A tyrosine on one strand of the target sat against both a strand and a helix of the starting design, a 69-residue minibinder. The target was an ACT domain-containing protein from Candidatus Desantisbacteria, or possibly one domain of it.

Target sequence: MVNARLGKEVYVETPDEVGMLAKISTVLAGAGINIQAICGYGEGGKAKFRIVTSDNKKTMDTLKPLKFTMKEQEIVFLELEDKTGAISEVCRKLSSEKANLTHIYGTTSSISGKSLLIISSNDNVKIAKLFV

Starting binder: SEEEEFEEAMEELKEFARSKGMKIHETDPSDGVPVVIEFGEGTDRKNTEEIIEELLSLMLKALRLIRKL

The predicted pose of the binder on its target:
């Protein structure tokens, strides 16, 4: 089974310093914020983080004193069961609608057997409707 | 080994993405696949049915393998 929903991520740009991922994670954990997905990478002398949390508004408020550039961005959460056929269904539906993806990353869920793909496109509402 | 299978799957994913002109960002260690893939400029040409199907297949293969680690 495939489930899709619209959501938002917190996008953060920081100086590209060693340990910045740990610093952000520690600050958010100290505020009681659950990080559902996070990725970070360096580009052009900056570190860029994409963070999905249990409370994105609280996340932005908590990080605000650090004076980093931040914004919320619309994304699609795509939850997949780790079963034969789920992958093919995702691929067929995305291809049939000729969705224009802009980026993708993914994570494993706990022991639930679900994979979480986090994607963005030129029309996230269209993509989210494909799997309802 | 399971680690070798994951490393091979990751290399296959990266080679495919590069061959199609996608940008690959290696990420800090996490529970997920340790890359972000951006389609970049000319996304319409990288969003063909065949290319999206292969990319998603490789992403999900990597996700399955990391669950075994």
């Amino acid at each position: 089974m495939v489930n899709a929903r619209l959501g938002k991520e917190v996008y953060v740009e920081t100086p590209d310093e060693v340990g910045m991922l740990a610093k952000i994670s520690t600050v958010l954990a100290g505020a009681g914020i659950n990080i559902q997905a996070i990725c970070g990478y360096g580009e052009g002398g900056k570190a860029k983080f994409r963070i999905v949390t249990s409370d994105n508004k609280k996340t932005m408020d908590t990080l605000k004193p650090l004076k980093f550039t931040m914004k919320e961005q619309e994304i699609v959460f795509l939850e997949l069961e780790d079963k034969t056929g789920a992958i093919s269904e995702v691929c067929r539906k995305l291809s049939s609608e000729k969705a224009n993806l802009t980026h993708i990353y993914g994570t494993t869920s706990s022991i639930s057997g679900k994979s979480l793909l986090i994607i963005s496109s030129n029309d996230n509402v269209k993509i989210a409707k494909l799997f309802v | 080994s399971e680690e070798e299978e994951f490393e091979e799957a990751m290399e296959e994913l990266k080679e495919f993405a590069r061959s199609k002109g996608m940008k690959i960002h290696e990420t800090d260690p996490s529970d997920g696949v340790p890359v972000v893939i951006e389609f970049g400029e000319g996304t319409d040409r990288k969003n063909t049915e065949e290319i999206i199907e292969e990319l998603l297949s490789l992403m999900l293969k990597a996700l399955r393998l990391i669950r075994k680690l």

All structures and outcomes here were computed, with each verdict resting on a predicted interface and none on an assay.

The binder's second strand paired with the target's sheet, its Ile37 and Phe39 forming backbone hydrogen bonds to target Ile104 and Thr102. Its first strand lay by target Tyr41 and Glu43, and its second helix ran along the target helix bearing Ile87, Cys91 and Ser95. Each mutant was made from the current lead, initially the starting design, and compared with it.

E49I replaced a glutamate in the binder's second helix that touched target Ser95 and hydrogen-bonded to it through the backbone. The mutation was disfavored by the calculation. Ile49 rested against target Cys91 and Ser95 but lacked the hydrogen bond, and a greasy side chain may be a poor match for this partly polar spot.

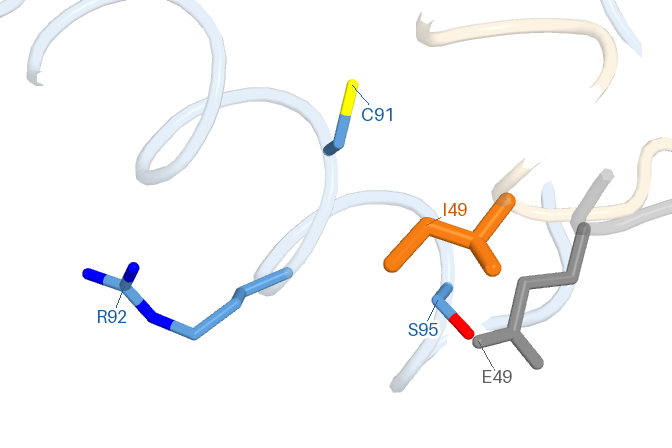
E49I beside Cys91, Arg92 and Ser95, with the old side chain in gray, the new one in orange and target residues in blue. These views use one predicted model apiece and draw its polar contacts as dashes; the discussion ignores those that don't recur across predictions.

M59I, further along that helix, changed a methionine lying against target Tyr105. It was predicted to strengthen binding, and this mutant became the current lead. Ile59 met target Ile104 instead, while binder Arg45 gained contact with target Asn100. A compact, branched hydrophobic group probably fits against this strand better than a long, flexible one.

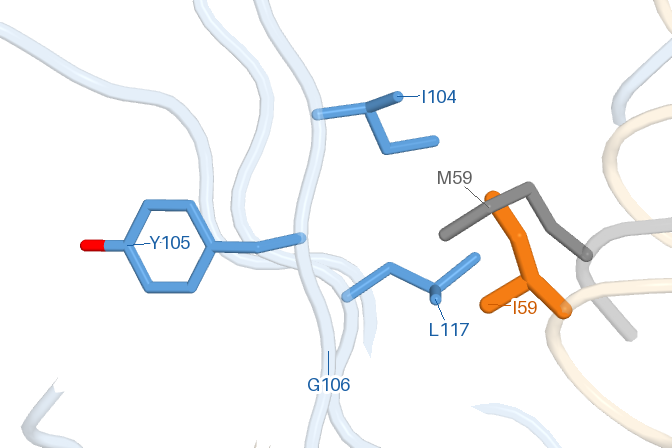
M59I with target Ile104, Tyr105, Gly106 and Leu117.

R45Y altered the binder loop arginine that touched target Asn100 and hydrogen-bonded to the backbone of Leu101. The predicted effect was negative. Tyr45 found no lasting partner, and binder Ile37 lost its packing against target Ile104. Tyrosine presumably could not reproduce arginine's flexible reach to the backbone.

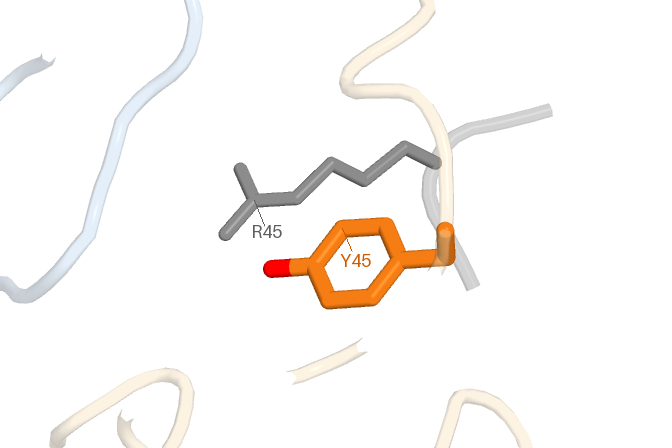
R45Y, with the old binder laid onto the new pose and no target residue near enough to draw.

E53L and L56I were made together in the second helix, where Glu53 touched target Cys91 and Leu56 touched target Val90. Predicted binding was essentially unchanged, and neither was kept. Leu53 stayed on Cys91, while Ile56 met target Cys91 and Leu117. Contacts gained and lost elsewhere may have balanced out, as may the two mutations themselves.

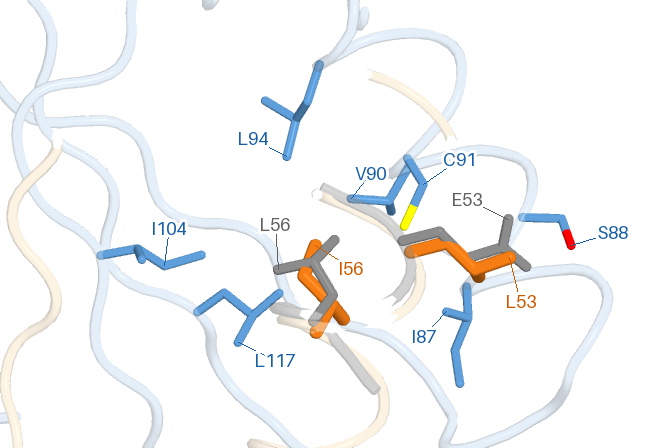
E53L and L56I among target residues including Val90, Cys91 and Leu117.

H25Y enlarged a histidine on the binder's first strand that rested on target Tyr41 and Glu43. The calculation strongly disfavored it. Tyr25 kept both neighbors and even added a hydrogen bond to Glu43. Some binder loop contacts were lost, but the contacts do not readily explain so large a penalty.

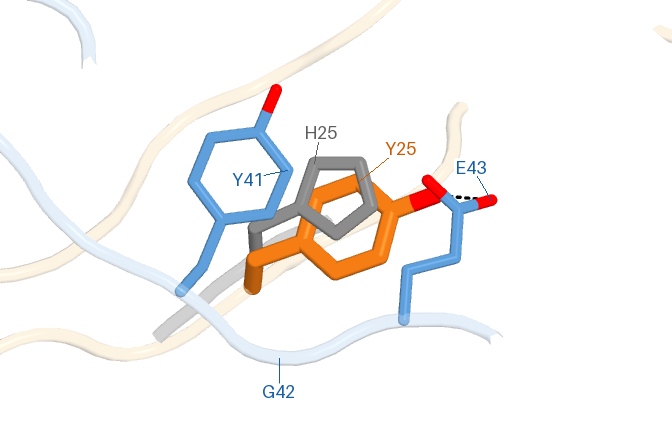
H25Y next to target Tyr41, Gly42 and Glu43.

L60F put an aromatic ring in place of a second-helix leucine that touched target Ile87. This was predicted to diminish binding. Phe60 reached target Leu80, Ser115 and Leu117 as well as Ile87, but binder Gly32 and Val33 lost several of their contacts. Accommodating the ring may have shifted the binder at that loop's expense.

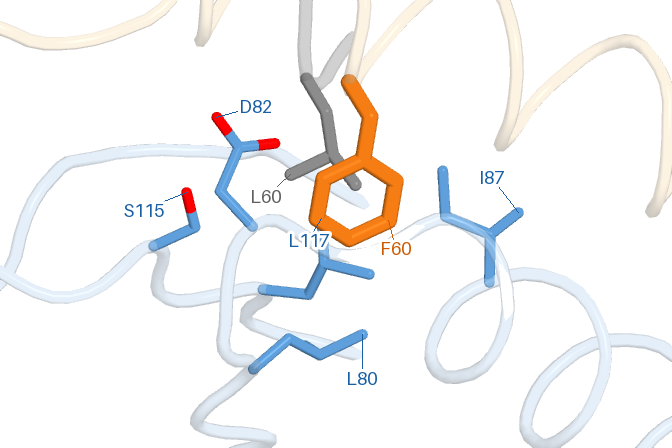
L60F with target Leu80, Ile87, Ser115 and Leu117.

H25R exchanged the binder histidine on target Tyr41 and Glu43 for arginine. Binding was predicted to weaken greatly, and the binder could no longer be placed reliably. Although arginine could in principle pair with Glu43, this result and H25Y together suggest that the position suits a compact ring better than a larger side chain.

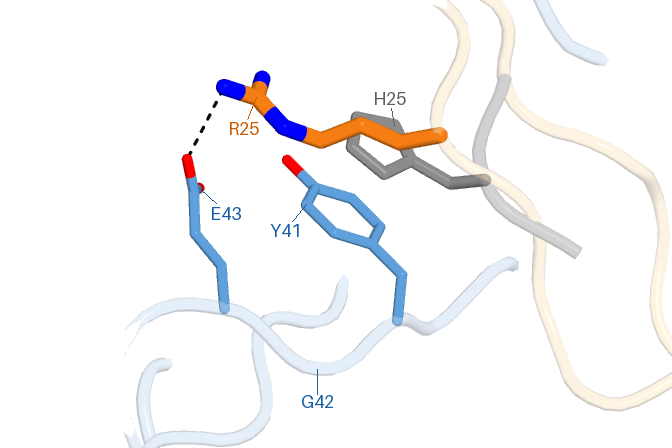
H25R near target Tyr41, Gly42 and Glu43.

T48V swapped a hydroxyl for a methyl on a second-helix residue that only grazed target Ser95. The predicted effect was neutral, so threonine stayed. Val48 made no persistent contact with the target, consistent with a peripheral position, and the contact shifts elsewhere apparently mattered little overall.

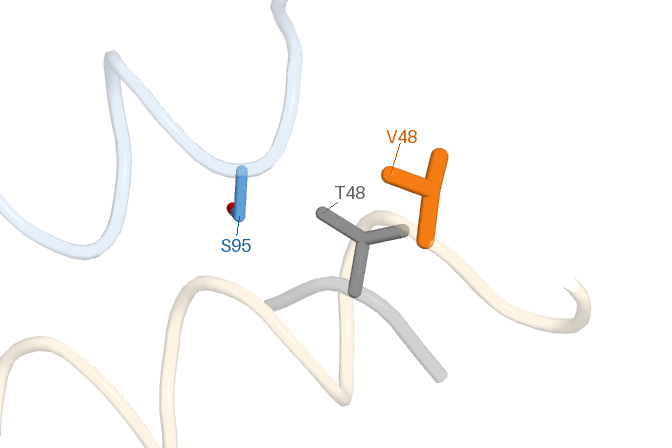
T48V beside target Ser95.

L56Y replaced the binder's helical leucine that lay against target Val90. The predicted effect was strongly negative. No dependable binding arrangement emerged, possibly because a large ring with a polar tip cannot fit into the hydrophobic space between the target's helix and sheet.

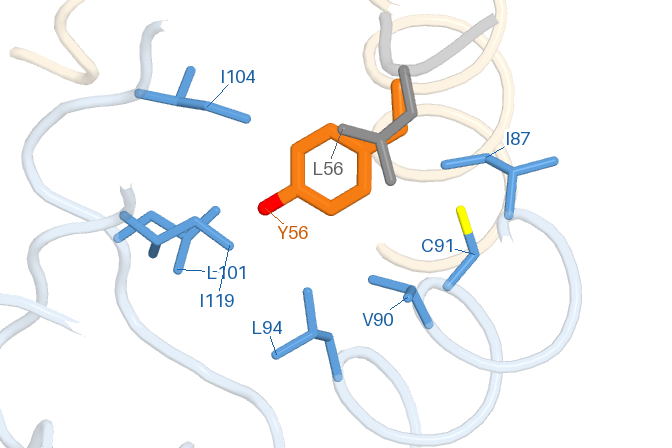
L56Y with target Ile87, Val90, Cys91, Leu94 and Ile104.

E49H changed the binder glutamate that, in the current lead, touched target Cys91 and Ser95 and made a backbone hydrogen bond to the latter. It was predicted to weaken binding. His49 preserved all of these, so the local contacts offer no explanation, though some loop contacts disappeared. Both replacements at this position removed a negative charge near target Arg92, which may be their shared cost.

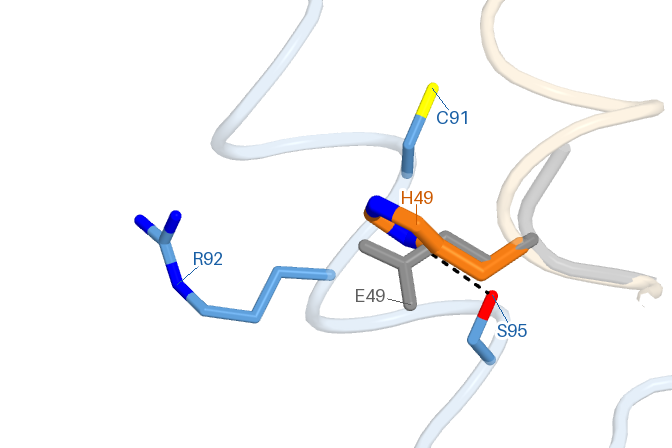
E49H alongside target Cys91, Arg92 and Ser95.

V33F and P34N altered adjacent binder loop residues: Val33 lay on target Cys39 and Tyr105, and Pro34 brushed target Gly106. The pair was disfavored by the calculation. Both new side chains only skimmed the target, and binder Gly32 lost its hydrogen bond to target Thr107. Either the added bulk or the loss of proline's rigidity could have unsettled the loop.

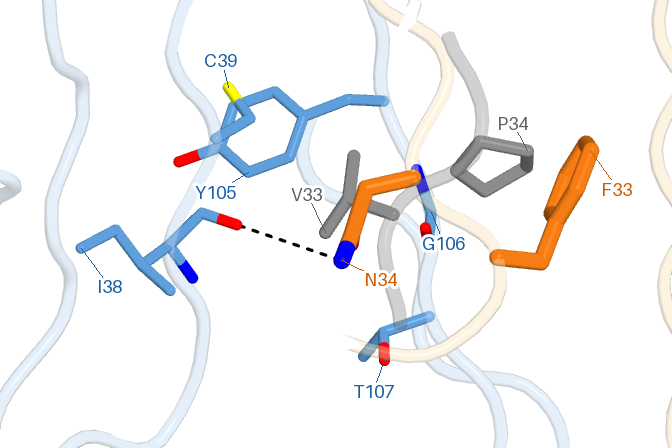
V33F and P34N with target Ile38, Cys39, Tyr105, Gly106 and Thr107.

I59Q placed an amide where the binder's isoleucine met target Ile104. It was predicted to diminish binding sharply, and the complex had no well-defined structure. Burying a polar group against a hydrocarbon surface without a hydrogen-bond partner is a likely cause.

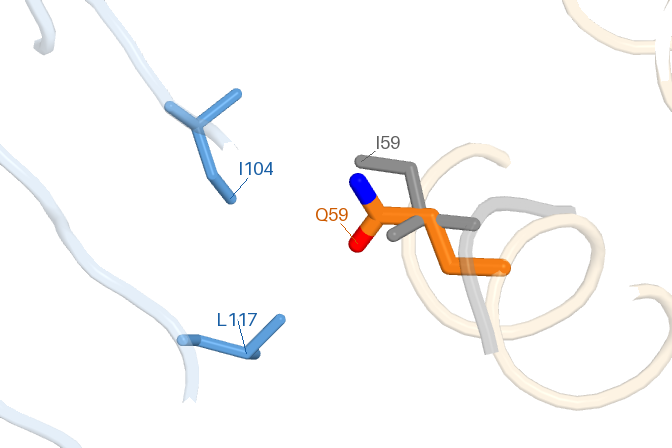
I59Q laid onto the earlier design's pose, with target Ile104 and Leu117.

V35A trimmed a valine on the binder's second strand that had only marginal contact with target Ile104 and Tyr105. It was predicted to boost binding greatly and joined M59I in the current lead. Ala35 itself still hardly met the target. Elsewhere, binder Asp31 reached target Cys39, binder Leu56 reached target Leu117, and binder Arg67 hydrogen-bonded to target Ser115, while binder Arg45 let go. The benefit was probably indirect, with the smaller side chain letting the binder settle differently.

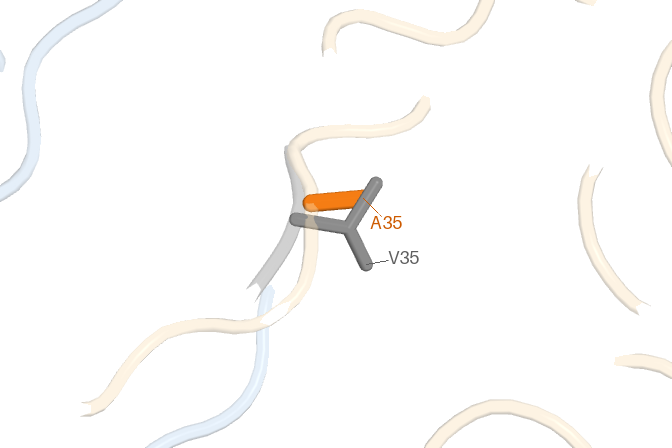
V35A, with no target residue near enough to draw.

I59M and L63Y came together in the second helix, where Ile59 touched target Ile104 and Leu63 covered target Gly106 and Thr107. The calculation disfavored this mutant heavily. Met59 still met Ile104, and Tyr63 hydrogen-bonded to the Gly106 backbone but left Thr107. Methionine had already ranked below isoleucine, and the tyrosine may have crowded the strand, but their shares cannot be separated.

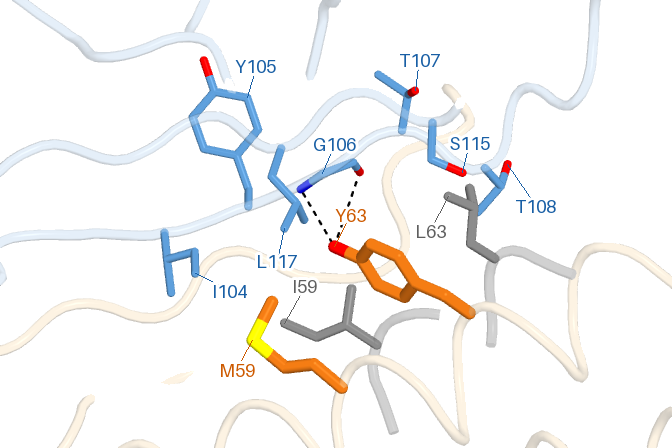
I59M and L63Y with target residues including Ile104, Gly106 and Thr107.

L55G and I59K changed two binder helix residues near target Ile104, which Leu55 grazed and Ile59 pressed against. The predicted effect was large and negative, leaving no trustworthy placement of the binder. Glycine tends to destabilize helices and lysine would bring a charge to a hydrophobic patch, so either could be responsible.

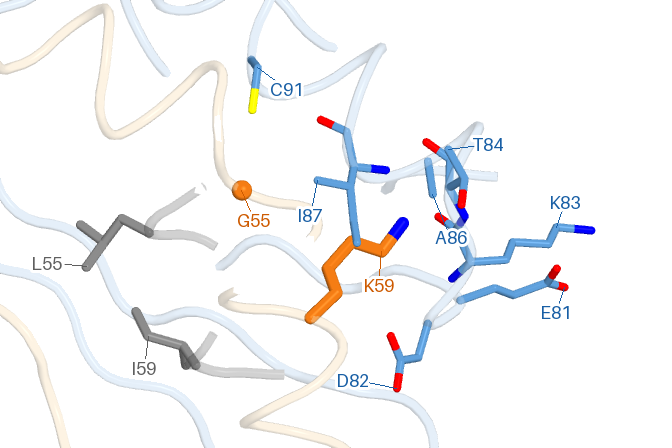
L55G and I59K laid onto the earlier design's pose, with target residues including Asp82, Ile87 and Cys91.

R64K replaced a second-helix arginine that lay against target Asp82 and formed a salt bridge with it. The calculation showed no real preference, and arginine was retained. Lys64 kept the salt bridge without the packing, suggesting that either positive side chain can serve.

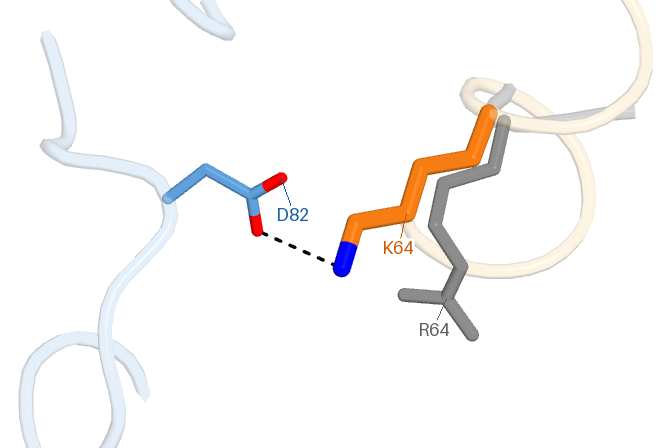
R64K facing target Asp82.

S57Q lengthened a second-helix serine that scarcely reached target Ile87. Predicted binding stayed about level, and the mutation was not carried forward. Gln57 did lie against Ile87, but an added contact at the rim seemed to be worth little.

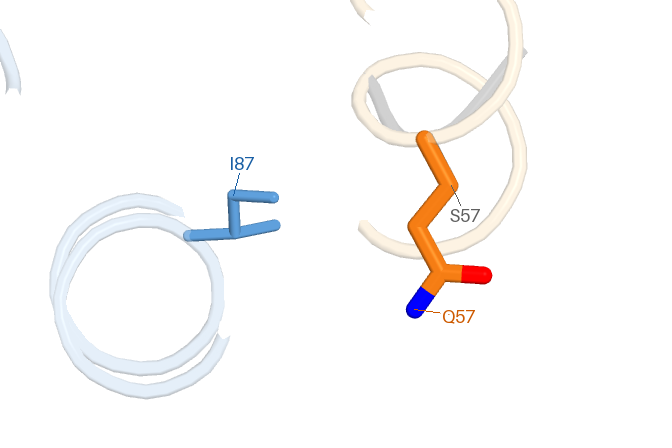
S57Q beside target Ile87.

E26H and I52K changed a first-strand glutamate that brushed target Gly40 and Tyr41 and a second-helix isoleucine seated on target Cys91 and Leu94. Together they were predicted to weaken binding severely. The binder's position became uncertain. A charge on that hydrophobic helix face is a plausible reason, although neither mutation was tested alone.

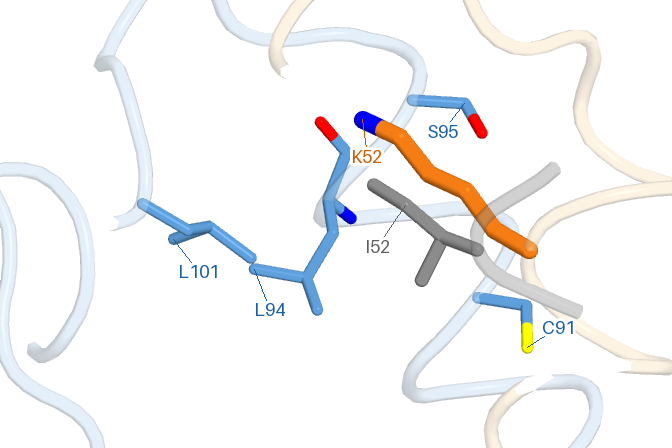
I52K with target Cys91, Leu94, Ser95 and Leu101.

D31Y and L56I combined a loop mutation with a helix mutation. Binder Asp31 had touched target Cys39 and hydrogen-bonded to the Gly40 backbone, while binder Leu56 touched target Ile87, Val90, Cys91 and Leu117. The pair was favored by the calculation and entered the current lead. Tyr31 lay against target Leu21 and Ile38, and Ile56 kept Cys91 and Leu117. The ring's new hydrophobic contacts may have helped, but no mutant isolated either change, so the gain belongs to the pair.

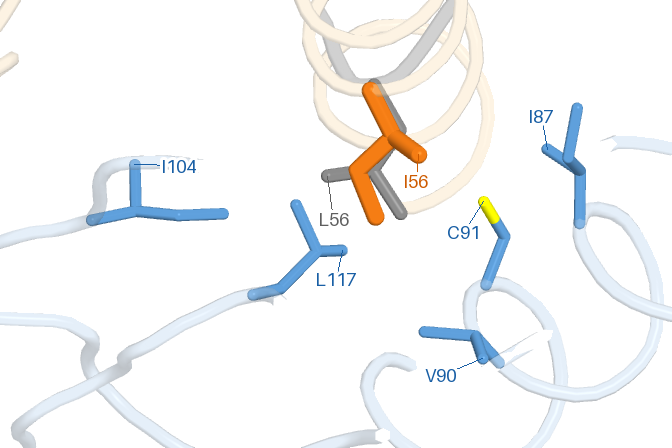
L56I with target Ile87, Val90, Cys91, Ile104 and Leu117.

That mutant was the best overall. Carrying D31Y, V35A, L56I and M59I, it had a confidently modelled interface and was predicted to bind far better than the starting design.

Final binder: SEEEEFEEAMEELKEFARSKGMKIHETDPSYGVPAVIEFGEGTDRKNTEEIIEELISLILKALRLIRKL

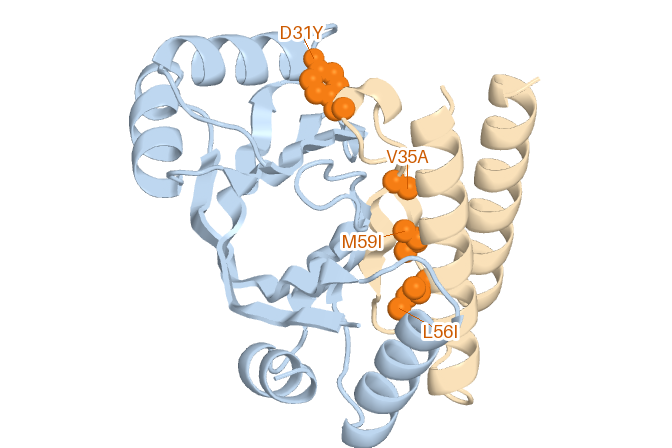
The whole final complex, with the target in pale blue, the binder in pale orange and side chains that differ from the start as orange spheres.

The predictions favored a binder that extended the target's sheet and covered the neighboring hydrophobic surface with a helix. Binder Ile37 and Phe39 supplied the backbone pairing with target Ile104 and Thr102, though neither was varied. On the helix, medium-sized aliphatic side chains carried the interface: Ile52 and Ile56 around target Cys91, Ile59 on target Ile104, Leu60 on target Ile87, and Leu63 over target Gly106 and Thr107.

Around that core, the calculation preferred histidine at binder position 25, glutamate at 49 and a small alanine at 35, and it accepted arginine or lysine at 64 opposite target Asp82. Binder Lys23 and Glu38, also unvaried, formed salt bridges with target Glu43 and Arg50. The favored binder loop kept Val33 and Pro34 and, in combination with Ile56, carried tyrosine at 31. The predictions argued against larger side chains at 25, aromatic rings at 56 or 60, and a polar group at 59. On the weaker evidence of paired mutations, they also argued against lysine at 52 or 59 and tyrosine at 63.